# Minibinder design against a DinB-like protein from Acidobacteriota

A tryptophan at the very end of the target's sequence marks one edge of the binding site, which spreads over several helices and loops. The target is a DinB-like domain-containing protein from Acidobacteriota, possibly just one domain of it, and the binder is a 63-residue minibinder.

Target sequence: MEQRDKDRLLSNLKSLPNELEDLLKDLDEQTLRWRPIPNKWSVKEIMCHLRDMEQLAYLARYRRILTEDNPQLANVDQDRIAFESDYINQDANAALKEFKQLRRETIQTLGATPTEVWSRSGTHETDGPLTVEQLVVRQIKGNDLNHLVQMKDIVRLKMPW

Starting design: MRFFRRRMSRGERAALFIRYILRANERARDRARRPSSDFADGDYNGELYNDEEIARRVRAFLQ

Predicted complex (target, then binder):
Amino acid sequence: MEQRDKDRLLSNLKSLPNELEDLLKDLDEQTLRWRPIPNKWSVKEIMCHLRDMEQLAYLARYRRILTEDNPQLANVDQDRIAFESDYINQDANAALKEFKQLRRETIQTLGATPTEVWSRSGTHETDGPLTVEQLVVRQIKGNDLNHLVQMKDIVRLKMPW
Amino acid sequence: MRFFRRRMSRGERAALFIRYILRANERARDRARRPSSDFADGDYNGELYNDEEIARRVRAFLQ
């Protein structure tokens, strides 16, 4: 991986907090807690999920890979966490604030890491070996973009203007 | 900035809701192939909606 690729990935990670802030701005509680279909997440629940995954599935894993030799990366039971944490009754703007702080820590941790060190890996319980670079790409594409689109769709459905 | 824009028509809202369900179905299928990985679908149970169920839910949403 080149320094230019690292810089691009960091730039992508930096963009999501502002997009989430803009999206959640001025949304009322009725919109934040609205589920388009029973058993599908609301905007609030997705925001709480993003906060928890930032801590448990990404920041924690980067720190371990950077300090341990090929650590074992356990699956995060996202469904159990969502159910037990009672996301629907949390404060979405508090979750956004916590997410922004955690993302800042992620960016600081990765930014301080020399580009060649991004080839260090852990062994993911389900997916096998994953490098820091591979985890960052998965965070951007599989977590950030998917959920941003999901949240935008929900808002458009609830507020059709 | 989202206020003061034109409201979506019923047809546009129907199309958006159909697209939302189809994306949810796609995520549920991916989950069934690769359970409990980092690619969470943001859904509690990965329920799949067939064409008849989609039509019923679209009608209910538009009411």
């Amino acid at each position: 991986m080149e320094q230019r690729d690292k810089d691009r990935l960091l730039s992508n990670l930096k963009s999501l907090p502002n997009e989430l802030e803009d999206l959640l701005k001025d949304l009322d509680e009725q919109t934040l807690r609205w589920r388009p279909i029973p058993n599908k997440w609301s905007v609030k629940e997705i925001m709480c999920h993003l906060r928890d995954m930032e801590q448990l599935a990404y920041l924690a894993r980067y720190r371990r890979i950077l300090t341990e030799d090929n650590p074992q990366l356990a699956n995060v039971d996202q469904d159990r966490i969502a159910f037990e944490s009672d996301y629907i009754n949390q404060d979405a703007n508090a979750a956004l604030k916590e997410f922004k702080q955690l993302r800042r820590e992620t960016i600081q941790t990765l930014g301080a890491t020399p580009t060649e060190v991004w080839s260090r890996s852990g062994t993911h319980e389900t997916d096998g070996p994953l490098t820091v670079e591979q985890l960052v790409v998965r965070q951007i594409k599989g977590n950030d973009l998917n959920h941003l689109v999901q949240m935008k769709d929900i808002v458009r459905l609830k507020m059709p203007w | 900035m989202r206020f003061f824009r034109r409201r979506m028509s019923r047809g546009e809202r129907a199309a958006l809701f159909i697209r939302y369900i189809l994306r949810a179905n796609e995520r549920a299928r991916d989950r069934a192939r690769r359970p409990s990985s980092d690619f969470a679908d943001g859904d509690y149970n990965g329920e799949l909606y067939n064409d008849e169920e989609i039509a019923r839910r679209v009608r209910a949403f538009l009411q």

Every structure and outcome here is a computed view of the interface, not a laboratory result. Each round mutates the running best, initially the starting design, and is judged against it.

## 1. Y44L/Y49F

For the binder in complex with the target, Y44L/Y49F is predicted to be affinity-neutral. In the binder's long loop, L44 keeps tyrosine's contacts with the target's N39 and W41 but loses the hydrogen bond to E45. F49 still lies against the target's I37 and K40. Neither hydroxyl seems essential, and the starting design stays.

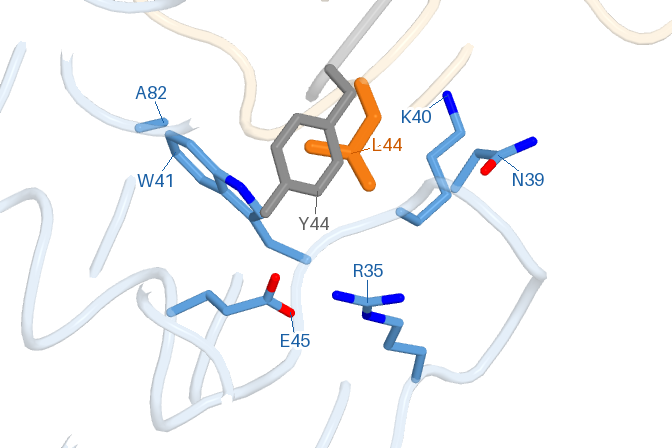
Y44L near the target's N39, W41 and E45, with the old side chain gray, the new one orange and target residues blue. Throughout, dashed lines are the polar contacts of just the one model drawn; the text goes by what most predictions agree on, which may be fewer bonds.

## 2. R2V/Y44F

With R2V/Y44F in place, the target is predicted to be engaged about as well as by the running best. Binder position 2 makes no lasting contact either way. F44 rests against the target's R35, N39, K40 and W41 without tyrosine's hydrogen bonds, which again look dispensable. Neither mutation is kept.

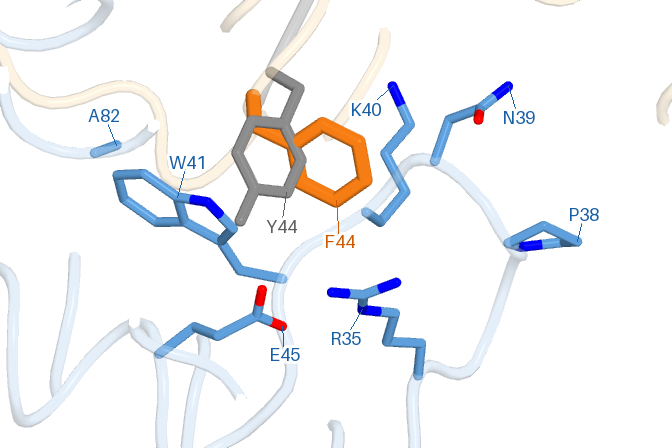
Y44F beside the target's R35, N39, K40 and W41.

## 3. R2Y/Y20D/D38A/Y44T

Against the running best, R2Y/Y20D/D38A/Y44T likely loses heavily on predicted binding, and the variant cannot be placed reliably. The binder's Y20, on helix 1, had covered the target's nonpolar P36, I37 and L157, a poor setting for aspartate. The binder's loop residue D38 had formed salt bridges with the target's R61 and R138, which alanine cannot do. Either loss could explain the result.

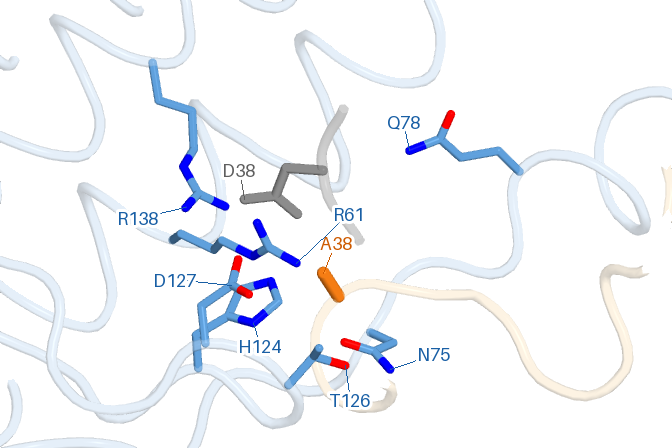
D38A, laid onto the earlier design's pose, near the target's R61, H124 and R138.

## 4. R34L/R57Q

Next is R34L/R57Q, which leaves predicted binding about the same and is not kept. L34, on the binder's helix 1, gives up a salt bridge with the target's D127. Q57, on helix 2, touches the target's I37 as arginine did. Neither charge appears necessary.

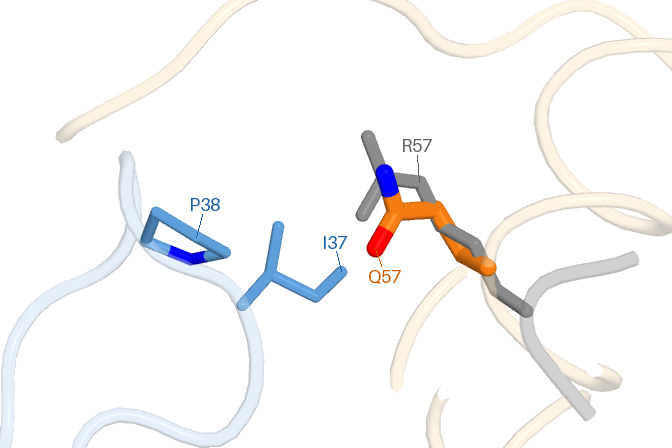
R57Q beside the target's I37 and P38.

## 5. R13Y/R31L/S37A/D38N

The R13Y/R31L/S37A/D38N variant is predicted to reduce affinity sharply, and its placement is uncertain. The binder's R13 had touched the target's P160, R31 had paired with the target's D79, and S37 had hydrogen-bonded to the target's Q78. Asparagine at binder position 38 keeps aspartate's shape without its charge, plausibly a costly change beside arginines, though the other mutations may share the blame.

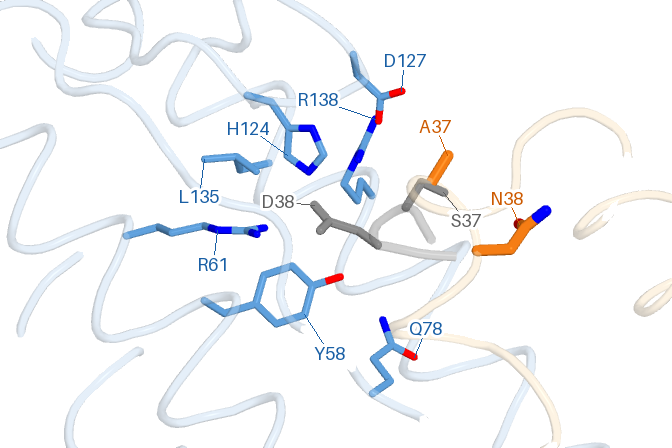
D38N and S37A, laid onto the earlier design's pose, near the target's R61, Q78 and R138.

## 6. Y20S/R23E/F39Y/G42S

With Y20S/R23E/F39Y/G42S, modelled engagement is far worse than for the running best, and no dependable pose emerges. Serine is too small to replace the binder's Y20 over the target's nonpolar patch. R23E puts a negative charge where the binder had a salt bridge with the target's D153. Binder positions 39 and 42 had made little contact, so the helix mutations are the likelier causes.

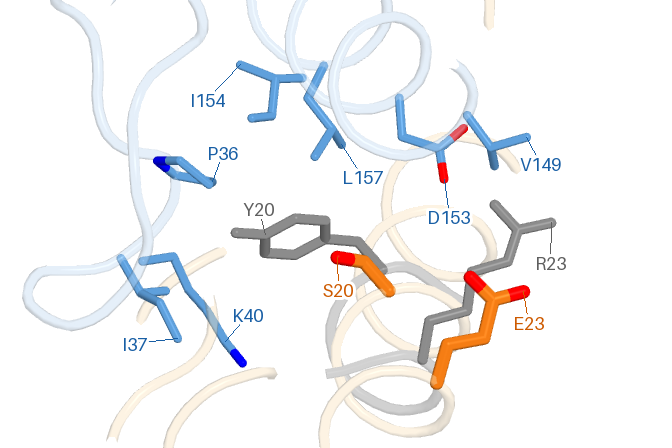
Y20S and R23E facing the target's P36, I37, D153 and L157.

## 7. R7E/M8S/F17Y/F61Q

R7E/M8S/F17Y/F61Q likely loses by a wide margin on computed binding, leaving the binder's position unresolved. The binder's R7 and M8 had rested on the target's W161 and P160, while F17 and F61 both met the target's L157, with F61 also reaching W34. Making these positions more polar or acidic probably weakens the hydrophobic contact, but no single mutation can be blamed.

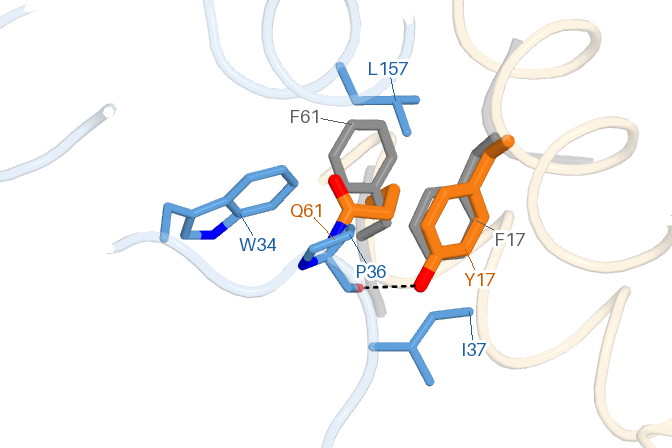
F17Y and F61Q around the target's W34, P36 and L157.

## 8. S36G/F39L

Consider S36G/F39L: it is predicted to help binding, and becomes the running best. The binder's F39 had no consistent partner, whereas L39 settles against the target's R138. G36 only skims the target, as serine did, but the neighboring S37 trades its hydrogen bond to the target's Q78 for one to D127. A flexible glycine and a smaller hydrophobe may together let the loop seat better.

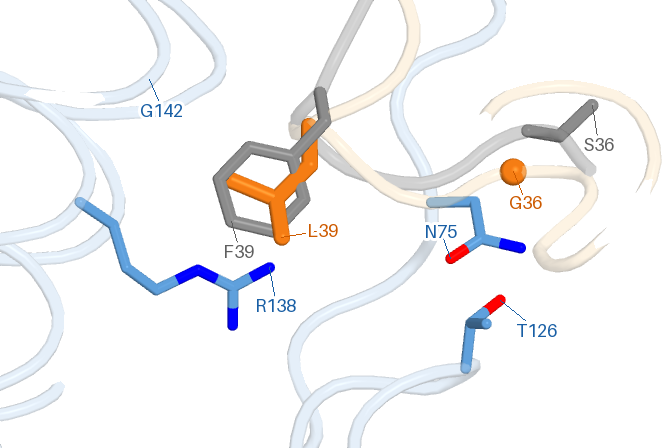
S36G and F39L near the target's N75, T126 and R138.

## 9. Y20R/E47S

In complex with the target, Y20R/E47S is predicted to be strongly affinity-reducing, with no trustworthy pose. The binder's E47 had only grazed the target's N39 and K40, so suspicion falls on Y20. Like aspartate and serine, arginine seems a poor substitute for an aromatic ring over the target's P36, I37 and L157.

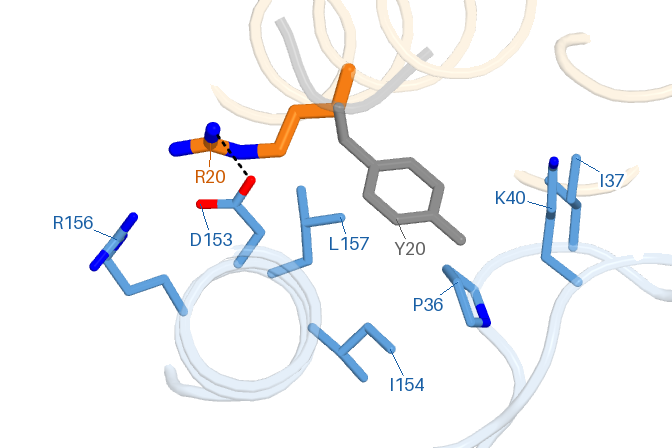
Y20R over the target's P36, I37 and L157.

## 10. M8L/G42H

With M8L/G42H in place, the target is predicted to be engaged better, and both mutations are carried forward. The binder's M8 by now only brushes the target's R156, while L8 restores side-chain contact and a backbone hydrogen bond with the target's P160. Where glycine offered little, the binder's H42 lies against the target's W41 and Q78 and hydrogen-bonds to D79. A polar ring plausibly suits this mixed surface, though either mutation could supply the gain.

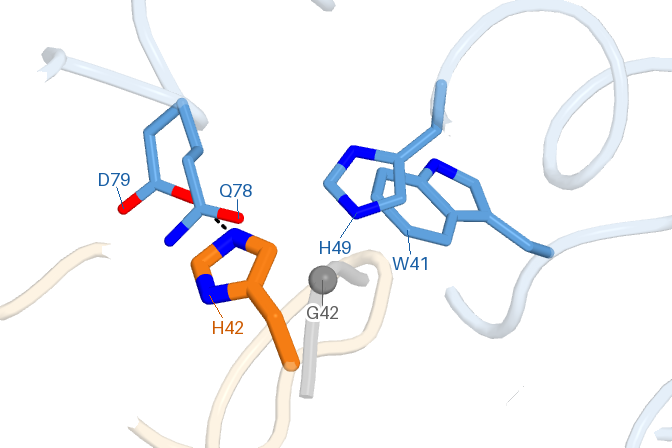
G42H among the target's W41, H49, Q78 and D79.

## 11. R6I/R27Q/L39F/H42F

Against the running best, R6I/R27Q/L39F/H42F likely loses on predicted binding. The binder's L39 now sits among the target's Y58, H124 and D127, whereas F39 meets R138 instead. The binder's F42 cannot hydrogen-bond to the target's D79 and also loses W41. Binder Q27 lets go of the target's Q150, and position 6 stays marginal. The loop seems to need more than hydrophobic bulk.

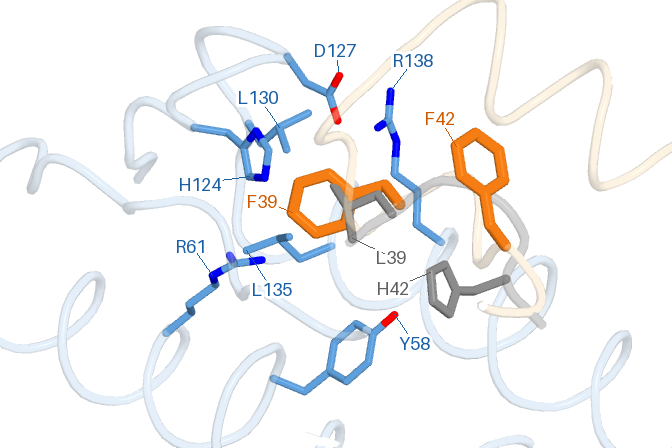
L39F and H42F, with the target's Y58, H124, D127 and R138.

## 12. P35G/D41A/Y44G/F61Y

Now take P35G/D41A/Y44G/F61Y, which improves predicted binding and becomes the running best. The binder's Y61 keeps its contacts with the target's W34 and L157 and adds a hydrogen bond to the L157 backbone. Binder A41 touches the target's N146 without aspartate's hydrogen bond, G44 gives up most contact with the target's N39, K40 and W41, and position 35 remains peripheral.

The glycines may let the loop resettle, since the binder's L39 now reaches the target's L135 and H42 gains a backbone hydrogen bond with H147. The credit belongs to the set.

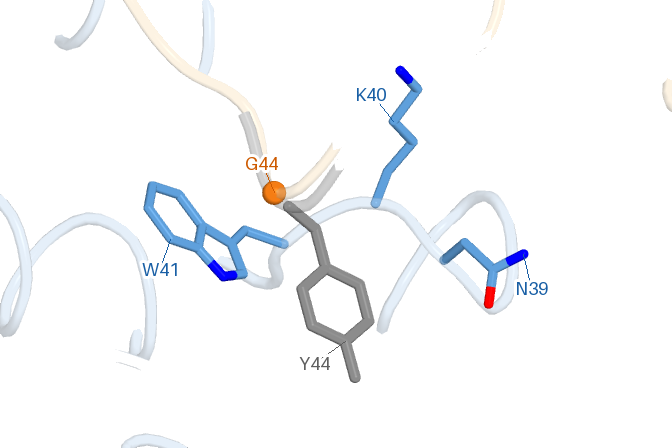
Y44G beside the target's N39, K40 and W41.

## 13. F17Y/I21N/Y49L/R57V

The F17Y/I21N/Y49L/R57V variant is predicted to lower affinity. The binder's Y17 adds a hydrogen bond to the backbone of the target's P36, but N21 sets a polar amide against the target's I37, where isoleucine was a natural match. Binder L49 and V57 also draw away from that residue. Poorer hydrophobic cover of the target's I37 may outweigh the new bond.

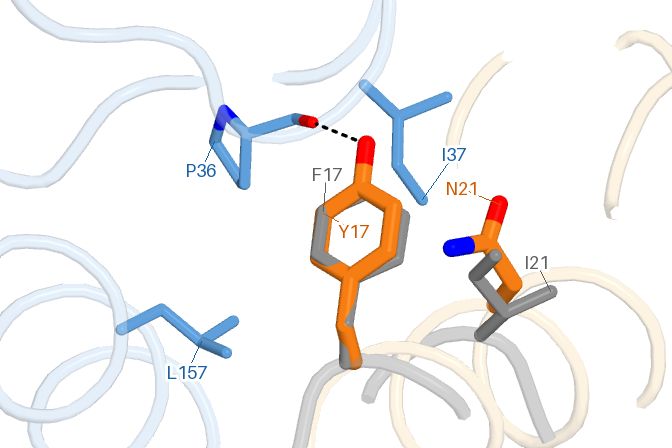
F17Y and I21N against the target's P36, I37 and L157.

## 14. R5L/D38V

With R5L/D38V, predicted engagement falls far below that of the running best. The binder's V38 loses aspartate's salt bridge with the target's R61 and its hydrogen bonds to V76, Q78 and H124. Binder L5 loses arginine's hold on the target's W161. Both may matter, but alanine, asparagine and valine at 38 all accompany large losses, pointing to a need for the carboxylate.

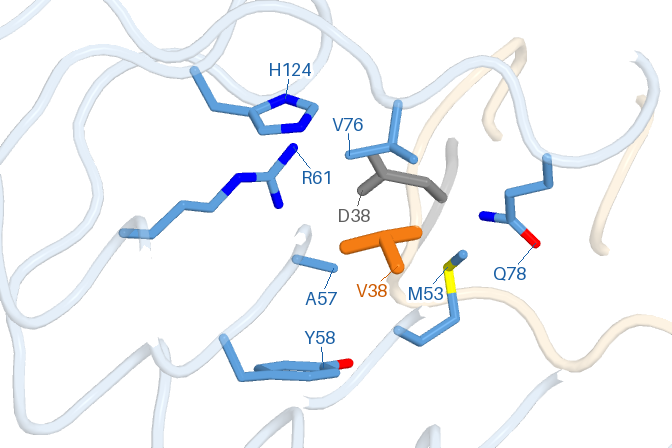
D38V near the target's R61, V76, Q78 and H124.

## 15. G44Y/R57H

G44Y/R57H likely ties the running best on computed binding and is not adopted. The binder's Y44 and H57 make firmer contact with the target's W41 and I37, respectively, but nearby loop hydrogen bonds to the target's N39, W41 and H147 disappear. The exchange seems even, suggesting that glycine at 44 alone does not explain round 12.

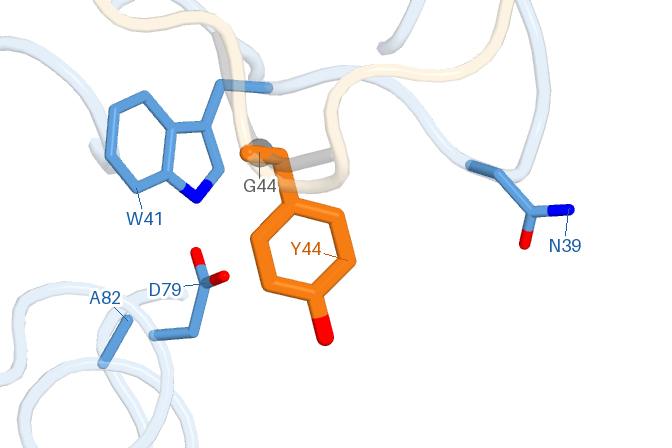
G44Y near the target's N39, W41 and D79.

## 16. R13D/R27T/A41D/G44A

Turning to R13D/R27T/A41D/G44A, predicted binding suffers badly. On the binder's helix 1, the shorter D13 and T27 largely lose the arginines' contacts with the target's P160 and Q150. Binder D41 regains its hydrogen bond to the target's N146, and A44 touches the target's W41 while nearby loop bonds vanish. Earlier running bests carried D41, so the arginine losses are more suspect.

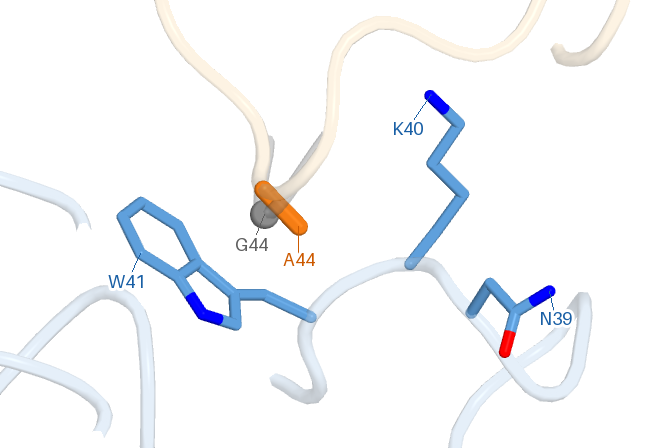
G44A beside the target's N39, K40 and W41.

## 17. L8I/R57F

For the complex, L8I/R57F is computed to be roughly affinity-neutral, so the running best stands. The binder's I8 still rests on the target's P160, though without the backbone hydrogen bond. Binder F57 adds contact with the target's I37 to no evident benefit.

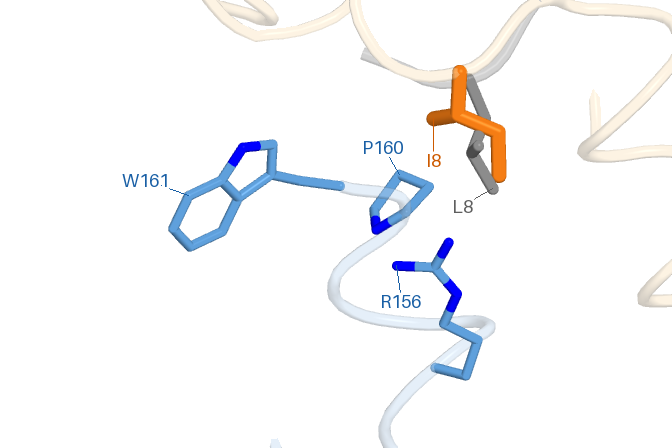
L8I near the target's R156, P160 and W161.

## 18. Y49L/R57A

With Y49L/R57A, the target is expected to be engaged about as well as before, and neither mutation is kept. The binder's L49 loosens its contact with the target's I37 and K40, while A57 touches I37. Tolerance here suggests that round 13's loss owes more to F17Y or I21N.

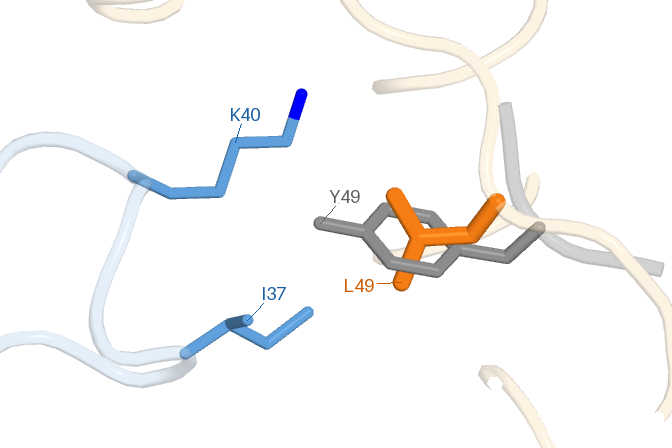
Y49L beside the target's I37 and K40.

## 19. R34S/G44A

Against the running best, R34S/G44A likely ties on predicted binding and is not adopted. The binder's R34 now sits near the target's like-charged R138, yet serine brings no net gain. Binder A44 meets the target's K40 and W41, while the binder's D43 loses its bonds to them. G44A therefore seems unlikely to explain round 16 by itself.

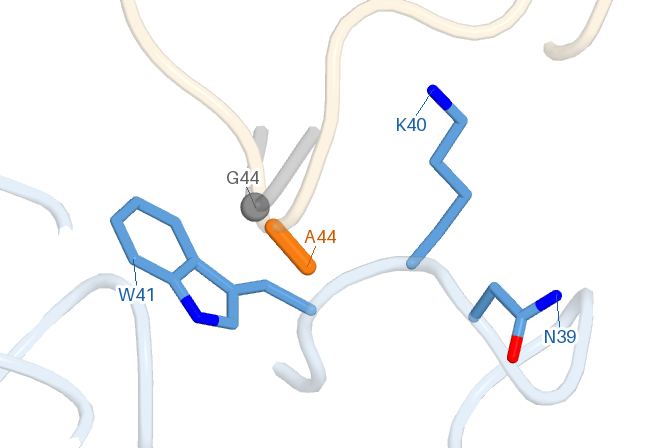
G44A with the target's N39, K40 and W41.

## What the predictions favor

The best design overall comes from round 12 and carries M8L/P35G/S36G/F39L/D41A/G42H/Y44G/F61Y. It has a confidently modelled interface and is predicted to bind far better than the starting design.

Final design: MRFFRRRLSRGERAALFIRYILRANERARDRARRGGSDLAAHDGNGELYNDEEIARRVRAYLQ

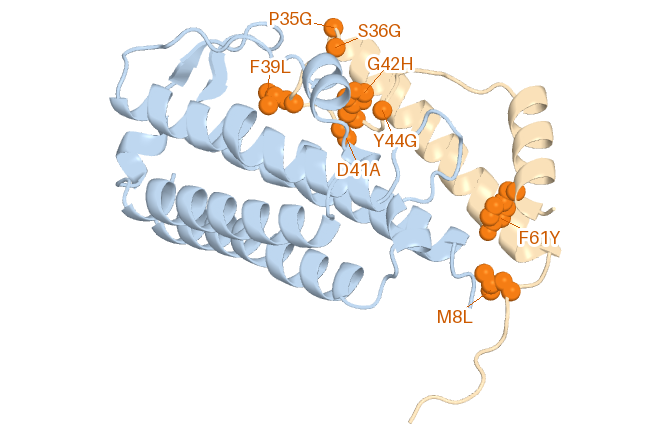
The whole final complex, with the target pale blue, the binder pale orange and side chains that differ from the start as orange spheres.

These preferences are inferences, because every round changes several residues. On the patch formed by the target's W34, P36, I37 and L157, the predictions favor aromatic and aliphatic cover from the binder's F17, Y20, I21 and Y61. Along the binder's first helix, they favor long arginines: R13 against the target's P160, R23 paired with D153, and R27 against Q150. The binder's R5 and L8 hold the target's C-terminal end.

In the binder's long loop, they favor aspartate at 38 facing the target's R61 and H124, leucine at 39 beside the target's Y58 and L135, and histidine at 42 between the target's W41 and D79. Small residues at 35, 36 and 41 accompany the gains. Binder positions 34, 44, 49 and 57 tolerate varied side chains.

The changes to avoid, on these predictions, are removing the charge at binder position 38, putting small polar or charged residues at 20, making the hydrophobic face more polar, and placing acids at 13 or 23.